# Designing a nanobody against a beta-glucanase

Target, a beta-glucanase from the PVC group: MKNLFLLTLLCSCFACPASHGDEINTEKKLDFGDYTSETITGKAWESYNAKKYDDAITFAKTCIKMFEKEAIEMQKSLKEPVDSSDRDAVSSKWALNDVGTCYFVLGQALEAQDKGPEAMKAYKKLVKTVPFAQCWDPQGWFWKPVDAAKKQIKKLEFEALDSDDVKKSQ

Starting nanobody, numbered sequentially along the chain: EVQLVESGGGVVQPGGSLRLSCVASRIIRRLYHLAWYRQTPGNQRDWLATIRRLDIIYYADSVKGRFTVSRDNAKNTVYLQMNSLRPEDTALYYCRDGRFNYWGQGTLVTVSS

A model of the two together, with the target as the first chain:
Amino acid sequence: MKNLFLLTLLCSCFACPASHGDEINTEKKLDFGDYTSETITGKAWESYNAKKYDDAITFAKTCIKMFEKEAIEMQKSLKEPVDSSDRDAVSSKWALNDVGTCYFVLGQALEAQDKGPEAMKAYKKLVKTVPFAQCWDPQGWFWKPVDAAKKQIKKLEFEALDSDDVKKSQ
Amino acid sequence: EVQLVESGGGVVQPGGSLRLSCVASRIIRRLYHLAWYRQTPGNQRDWLATIRRLDIIYYADSVKGRFTVSRDNAKNTVYLQMNSLRPEDTALYYCRDGRFNYWGQGTLVTVSS
């Protein structure tokens, strides 16, 4: 399945982990660029792809905190997802799209840190809060984070049950 | 379909002040997210400030304390008040709504004695 490889990596191409916990001692400051949702979402993807998972989590959480109110307003203005063939109409829902993307990146980074329950919580928040978000793939199409999040929720639930079922079926 | 028009540039001496305006078309609801940038010839655009909802403004370190952003909702306008101007502030200044990838022509600020 193409999405096992590309959809998991549709997050852009870079990953690097960030410091945790005691950042105060190092005075590490993340660069939020121009503080737009577009830039912060891009930095979340770049950090995830560079395997900087703590940075990715921080960028994603910051985008959500800063723009979730706007994203919810945009979500509520819609009865259905914007027609993905109308790029300008999709792009006009910038906060909706970027917050939805950042919920997905948050889930991905948490999964990469082996924090399944927290990842599932992030994916479920995406599905509940901003299901109409759409993201541009650089290869030339929009994809829906809600659909990807639902797949990851099912995957995580199945992995937990499959492990338990094997142990119990002795 | 959204138009942002910058104005208020001009020539000013070092230490002087200017106020730039960014007027949005009236067919768009109030801007939730507007940023100011500047560009010198041959260089990338530098971010200066971002205004979100009226209460939250971010500034680049290079202009913090000297530049102030404000909004006039009645005029659908965002302002950049520039104080203590330096020759290094000479640039073409742009505003951009975070929703759109379009840049206007900008307004030129020249700081020279």
């Amino acid at each position: 399945m193409k999405n096992l490889f590309l959809l998991t990596l549709l997050c852009s191409c870079f990953a690097c982990p960030a410091s945790h916990g005691d950042e105060i001692n190092t005075e590490k400051k993340l660069d939020f660029g121009d503080y737009t949702s577009e830039t912060i979402t891009g930095k979340a993807w770049e950090s995830y792809n560079a395997k900087k998972y703590d940075d990715a989590i921080t960028f994603a959480k910051t985008c959500i905190k800063m723009f979730e109110k706007e994203a919810i307003e945009m979500q509520k203005s819609l009865k259905e997802p914007v027609d993905s063939s109308d790029r300008d109409a999709v792009s006009s829902k910038w906060a909706l799209n970027d917050v939805g993307t950042c919920y997905f990146v948050l889930g991905q980074a948490l999964e990469a840190q082996d924090k399944g329950p927290e990842a599932m919580k992030a994916y479920k928040k995406l599905v509940k809060t901003v299901p109409f978000a759409q993201c541009w793939d650089p290869q030339g199409w929009f994809w829906k984070p809600v659909d990807a999040a639902k797949k990851q929720i099912k995957k995580l639930e199945f992995e937990a049950l499959d492990s338990d079922d094997v142990k119990k079926s002795q | 379909e959204v138009q942002l028009v910058e104005s208020g540039g001009g020539v000013v001496q070092p230490g002087g002040s200017l106020r730039l305006s960014c007027v949005a078309s009236r067919i768009i609801r109030r801007l939730y997210h507007l940023a100011w940038y500047r560009q010198t010839p041959g260089n990338q655009r530098d971010w200066l400030a971002t205004i979100r909802r009226l209460d939250i403004i971010y500034y680049a370190d290079s202009v913090k304390g000297r530049f102030t952003v404000s909004r006039d909702n009645a005029k659908n306008t965002v302002y950049l008040q520039m104080n203590s101007l330096r020759p290094e502030d000479t640039a073409l200044y742009y505003c951009r709504d975070g929703r759109f990838n379009y840049w206007g022509q900008g307004t030129l600020v020249t700081v020279s004695s």

All structures and effects on binding are computed estimates, and none has been tested experimentally.

## Step 1: Position 101

After the substitution of N to D at position 101, in the binder's CDR3, predicted affinity for the target is lower. Neither sequence docks reliably, so contacts cannot explain the cost of the added negative charge. The starting design remains the parent sequence.

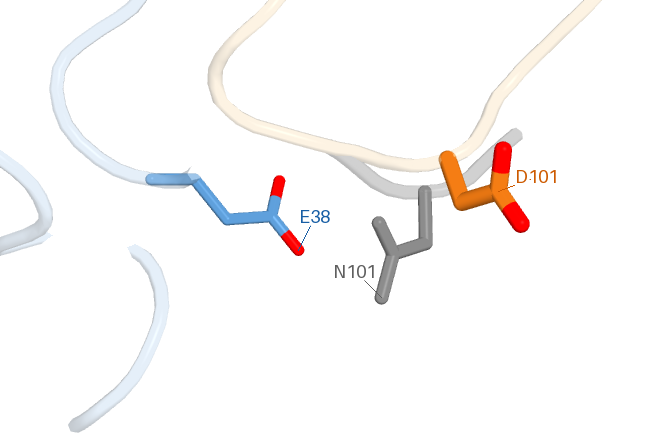
N to D at position 101 near target E38, with the old side chain gray, the new one orange and target residues blue. Each close-up shows one of several predicted models, with close polar atoms joined by dashes; only those that persist from model to model count as bonds in the text.

## Step 2: Position 98

After G to R at position 98 in CDR3, the binder is expected to hold the target more loosely than the parent sequence does. A long, charged side chain replaces a flexible glycine, but the binding mode remains uncertain and offers no explanation. G98 stays.

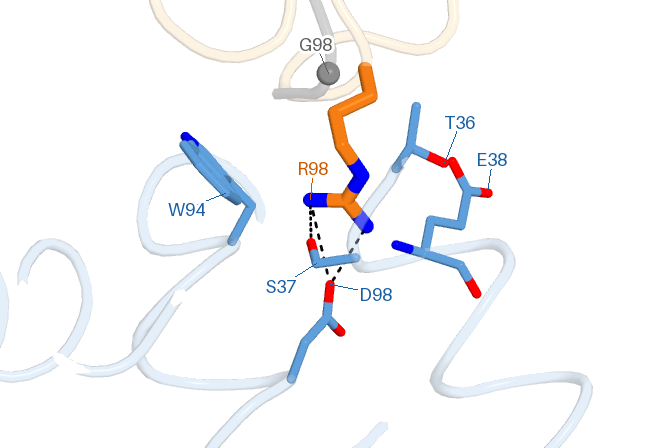
G to R at position 98, with target T36, E38, W94 and D98.

## Step 3: Positions 54 and 102

L to G at position 54 in CDR2 and Y to K at position 102 in CDR3 together produce tighter predicted binding. The binder now settles into a defined pose, although neither new residue touches the target consistently. The benefit may be indirect, perhaps through loop shape, and cannot be assigned to either substitution. Both enter the parent sequence.

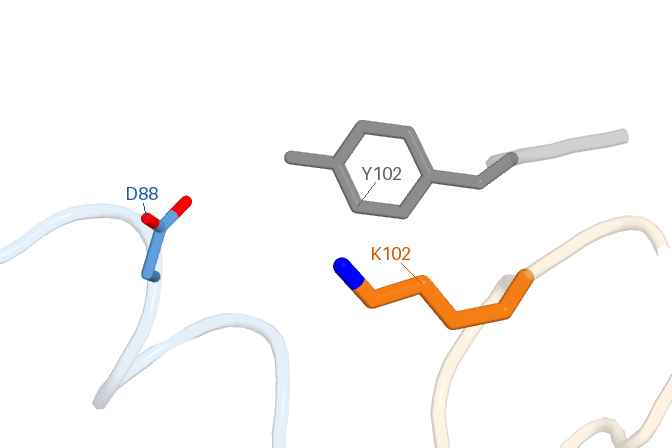
Y to K at position 102, with target D88.

## Step 4: Positions 52 and 98

Carrying R to K at position 52 in CDR2 and G to R at position 98, the binder forms a much weaker modeled interaction than the parent sequence. Binder R52 normally lies against target M66 and hydrogen-bonds to its backbone, while G98 only grazes target W94. The variant has no dependable pose. Lysine keeps the charge but lacks arginine's reach and flat guanidinium group, which may matter, though R98 could also be responsible. Neither is kept.

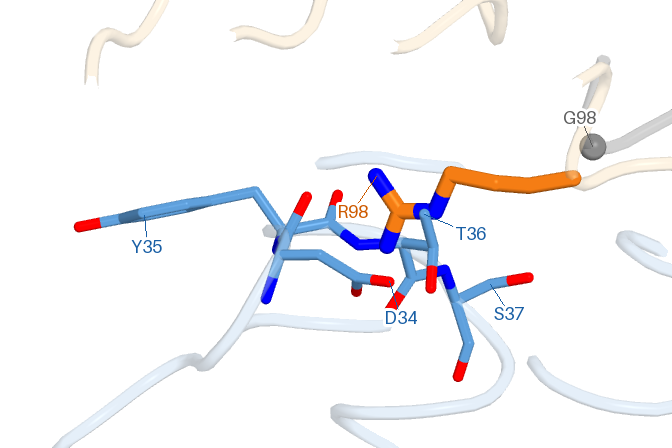
G to R at position 98, overlaid on the parent's pose, with target D34 through S37.

## Step 5: Positions 96 and 99

R to K at position 96 and R to W at position 99, both in CDR3, give a far worse predicted binder. In the parent sequence, R96 forms a salt bridge with target E38, and R99 rests on target W94. The variant no longer docks reliably. The shorter lysine may miss the carboxylate, or the bulky tryptophan may fit poorly. Both arginines stay.

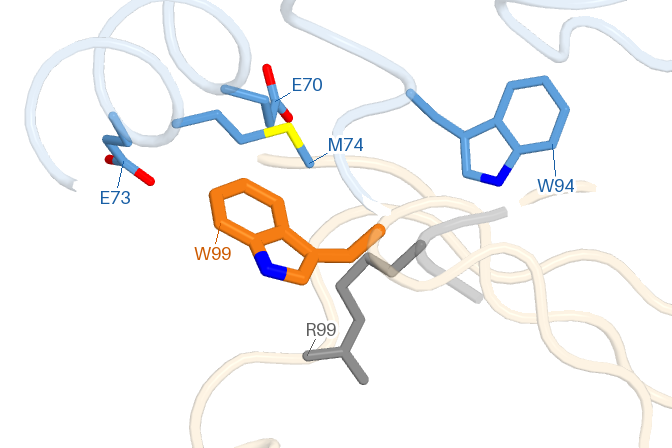
R to W at position 99, with target E70, E73, M74 and W94.

## Step 6: Positions 58 and 98

In the variant with Y to N at position 58 in CDR2 and G to L at position 98, computed affinity falls sharply relative to the parent sequence. Binder Y58 covers target Y35 and M66, a largely nonpolar patch that a small, polar asparagine seems ill suited to fill. Leucine also adds bulk where glycine skims target W94. The pose becomes uncertain, either change could be the cause, and both are dropped.

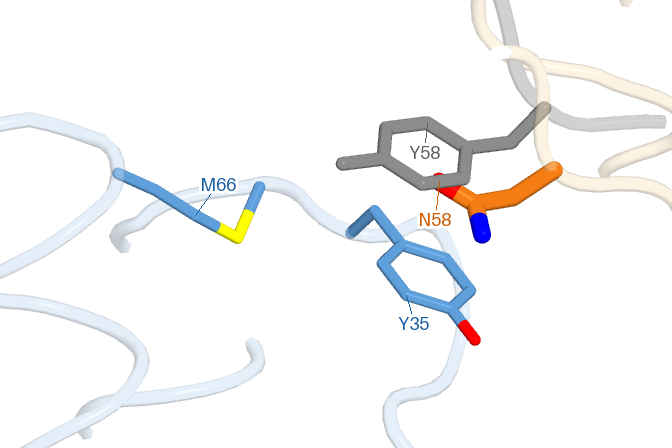
Y to N at position 58, with target Y35 and M66.

## Step 7: Positions 52 and 58

After R to I at position 52 and Y to M at position 58, predicted affinity is lower. Both original residues touch target M66, and the variant has no clear binding mode. Nonpolar side chains might seem natural partners for methionine, but isoleucine cannot supply R52's side-chain hydrogen bond, and methionine offers no ring to target Y35. The parent sequence is unchanged.

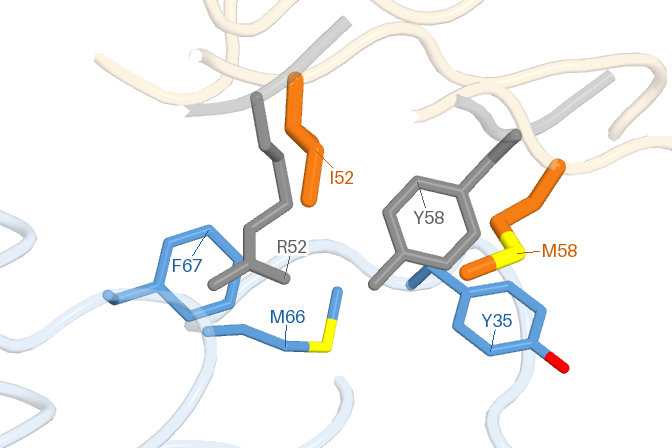
R to I at position 52 and Y to M at position 58, with target Y35, M66 and F67.

## Step 8: Positions 52 and 96

After R to H at position 52 and R to E at position 96, the binder is expected to grip the target far more loosely than the parent sequence does. No reliable pose survives. Histidine may be too short to reach the backbone of target M66, and glutamate puts a negative charge where R96 paired with target E38, which plausibly causes repulsion. Neither is retained.

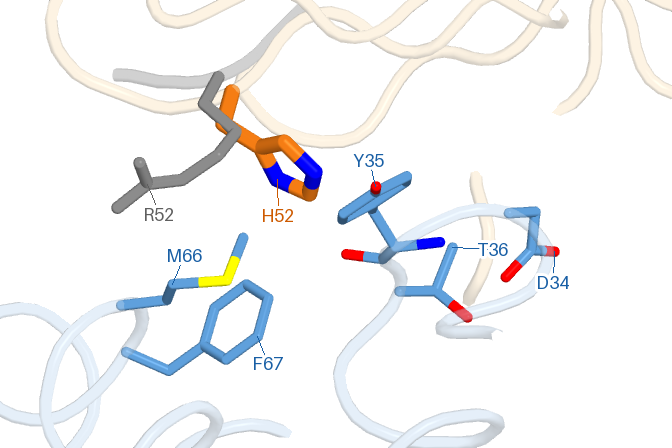
R to H at position 52, with target D34, Y35, T36, M66 and F67.

## Step 9: Position 98

What G to T at position 98 produces is tighter predicted binding. Glycine's glancing contact with target W94 gives way to threonine packing against target T36, and binder R96 gains a salt bridge with target D34. A compact, branched side chain may both fill a small space and steady CDR3, which the larger arginine and leucine may not manage. T98 joins the parent sequence.

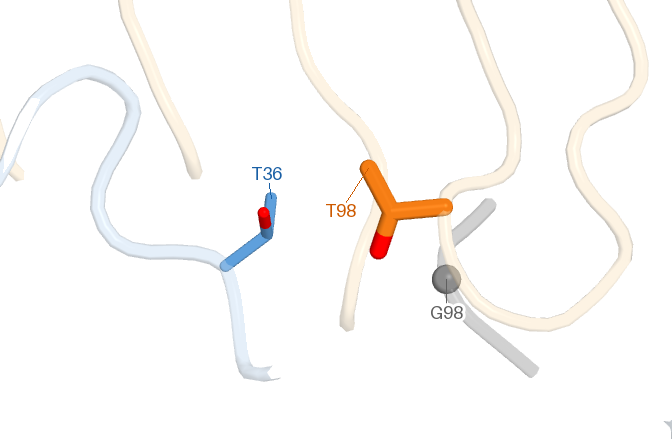
G to T at position 98, with target T36.

## Step 10: Position 99

Carrying R to V at position 99, the binder forms a weaker modeled interaction than the parent sequence. Valine still touches target W94, and binder F100 gains contact with target S92. However, binder H33 loses its packing on target F67 and its hydrogen bond to E70, while binder Y37 stops packing against target D34. The short side chain appears to alter how the whole binder sits, so R99 stays.

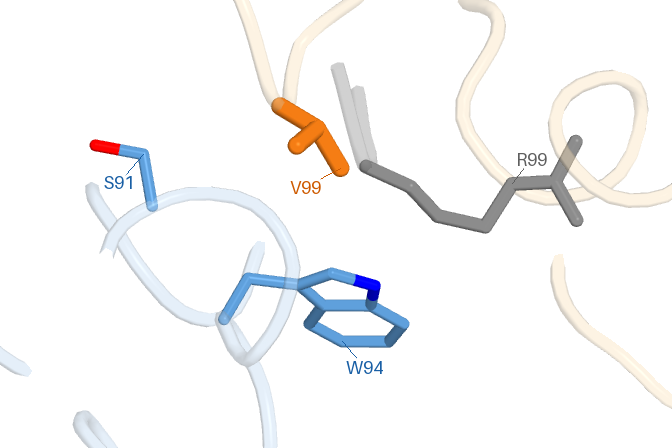
R to V at position 99, with target S91 and W94.

## Step 11: Positions 33 and 52

H to K at position 33 in CDR1 and R to I at position 52 make a far worse predicted binder. H33 nestles against target F67 and W94 while hydrogen-bonding to E70. Lysine could complement that glutamate but has no ring for the aromatic neighbors. R52's hydrogen-bonding group is removed as well, so the loss of a defined pose cannot be traced to one site. Both are discarded.

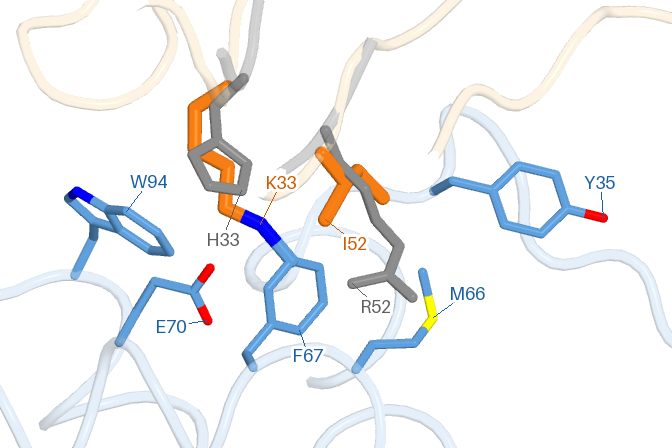
H to K at position 33 and R to I at position 52, with target M66, F67, E70 and W94.

## Step 12: Positions 52 and 98

With R to T at position 52 and T to R at position 98, computed affinity drops far below that of the parent sequence. Binder R98 trades contact with target T36 for packing on E38 and W94, and forms salt bridges with target E38 and D98. Binder T50 also gains contact with target Y35. Yet T52 merely brushes target M66, without the backbone hydrogen bond, and binder R96 loses its bridge to target D34. The new ion pairs apparently do not repay these losses, and neither substitution is kept.

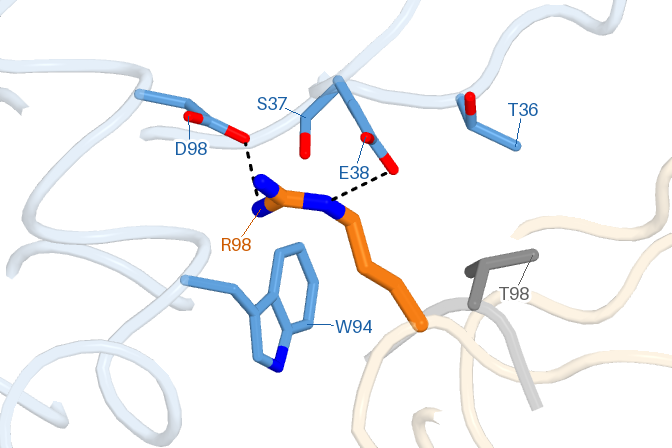
T to R at position 98, with target T36, E38, W94 and D98.

## Step 13: Positions 52 and 98

After R to K at position 52 and T to I at position 98, predicted affinity is much lower. The pose is again uncertain. Lysine may fail to reproduce R52's hold on target M66, while isoleucine is larger and less polar than the threonine beside target T36. Their effects cannot be separated, and the parent sequence stands.

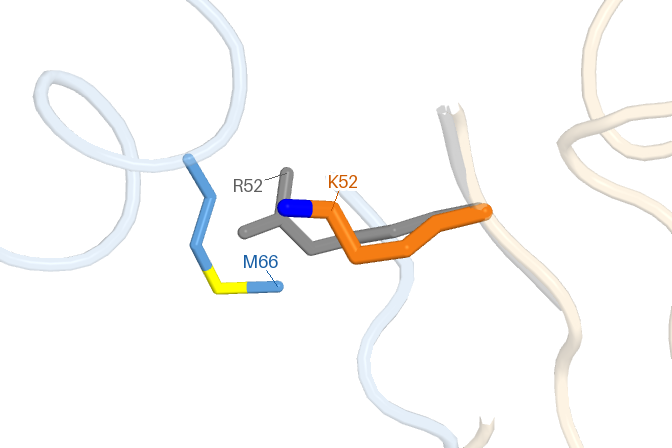
R to K at position 52, overlaid on the parent's pose, with target M66.

## Step 14: Position 32

After Y to D at position 32 in CDR1, the binder is expected to hold the target more loosely than the parent sequence does. Neither residue makes lasting contact with the target, but neighboring H33 loses its interactions with target F67 and E70. Binder R52 gains a salt bridge to E70 and stops packing on target M66. This suggests that position 32 helps place the loops. The substitution is not adopted here.

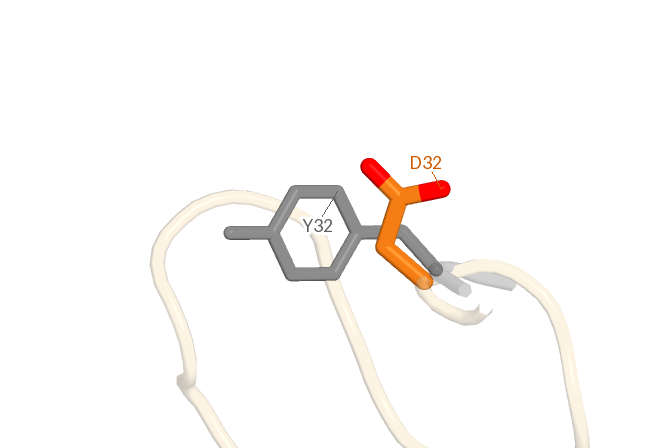
Y to D at position 32, with no target residue close enough to show.

## Step 15: Positions 31 and 32

L to F at position 31 and Y to D at position 32, both in CDR1, produce tighter predicted binding. Neither site engages the target steadily, before or after. Elsewhere, binder R53 gains a salt bridge with target E70, and binder F100 packs against target S92. Since D32 alone is unfavorable, F31 makes the difference in this pairing, perhaps by supporting the loop, although it is not tried alone. Both enter the parent sequence.

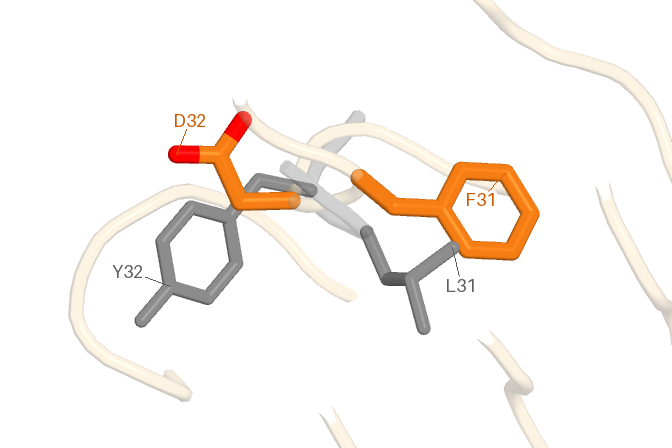
L to F at position 31 and Y to D at position 32, with no target residue close enough to show.

## Step 16: Positions 50 and 53

Carrying T to Q at position 50 and R to Y at position 53, both in CDR2, the binder forms a much weaker modeled interaction than the parent sequence. T50 hydrogen-bonds to the backbone of target D34, while R53 lies along target E70 and forms salt bridges with E70 and E73. The variant cannot be placed reliably. Glutamine may be too long for its site, and neutral tyrosine cannot form those bridges. Both are rejected.

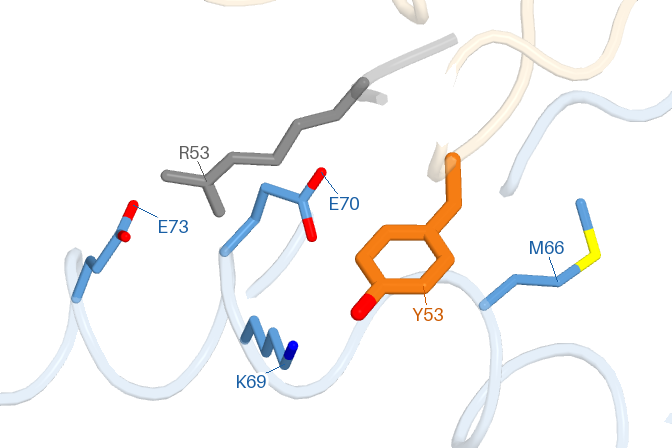
R to Y at position 53, overlaid on the parent's pose, with target M66, K69, E70 and E73.

## Step 17: Position 99

R to T at position 99 yields a far worse predicted binder. Threonine still contacts target W94, but binder R53 loses its salt bridge with target E70. As with valine, touching W94 is not enough, and arginine's length or charge may help preserve contacts elsewhere. R99 stays.

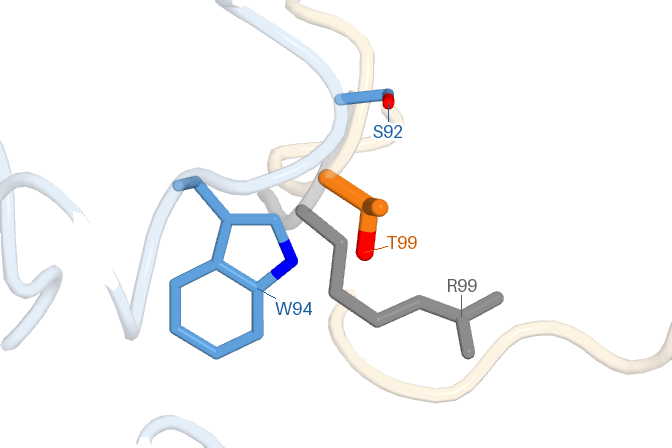
R to T at position 99, with target S92 and W94.

## The final design and what the target favors

The best design comes from step 15 and carries F31, D32, G54, T98 and K102. It has a well-defined modeled interface and is predicted to bind far better than the starting nanobody.

Final sequence: EVQLVESGGGVVQPGGSLRLSCVASRIIRRFDHLAWYRQTPGNQRDWLATIRRGDIIYYADSVKGRFTVSRDNAKNTVYLQMNSLRPEDTALYYCRDTRFNKWGQGTLVTVSS

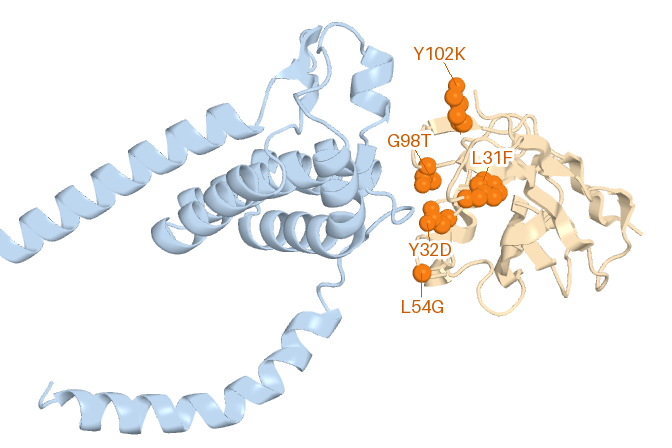
The final complex, with the target pale blue, the binder pale orange and side chains that differ from the start as orange spheres.

The predictions favor arginines facing the target's acidic residues: binder R96 at D34 and E38, and binder R53 at the helical E70 and E73. They also favor aromatic side chains on its nonpolar patches. Binder Y58 covers target Y35 and M66, and binder H33 meets target F67 and W94 while hydrogen-bonding to E70. Binder R52 combines packing on target M66 and F67 with a hydrogen bond to the M66 backbone. Every variant replacing it fares worse, though each carries a second substitution.

The target loop from D34 to T36 is met by binder framework residues Y37 and W47, and by compact threonines at positions 50 and 98. In CDR3, the models prefer the long R99 against target W94, with binder F100 beside it on target S92.

The predictions argue against shortening or neutralizing the interface arginines, removing the aromatic rings, or placing a large side chain at position 98, although much of this evidence comes from paired substitutions. They also favor judging residues outside the interface in combination, since D32 is unfavorable alone yet part of an improvement alongside F31.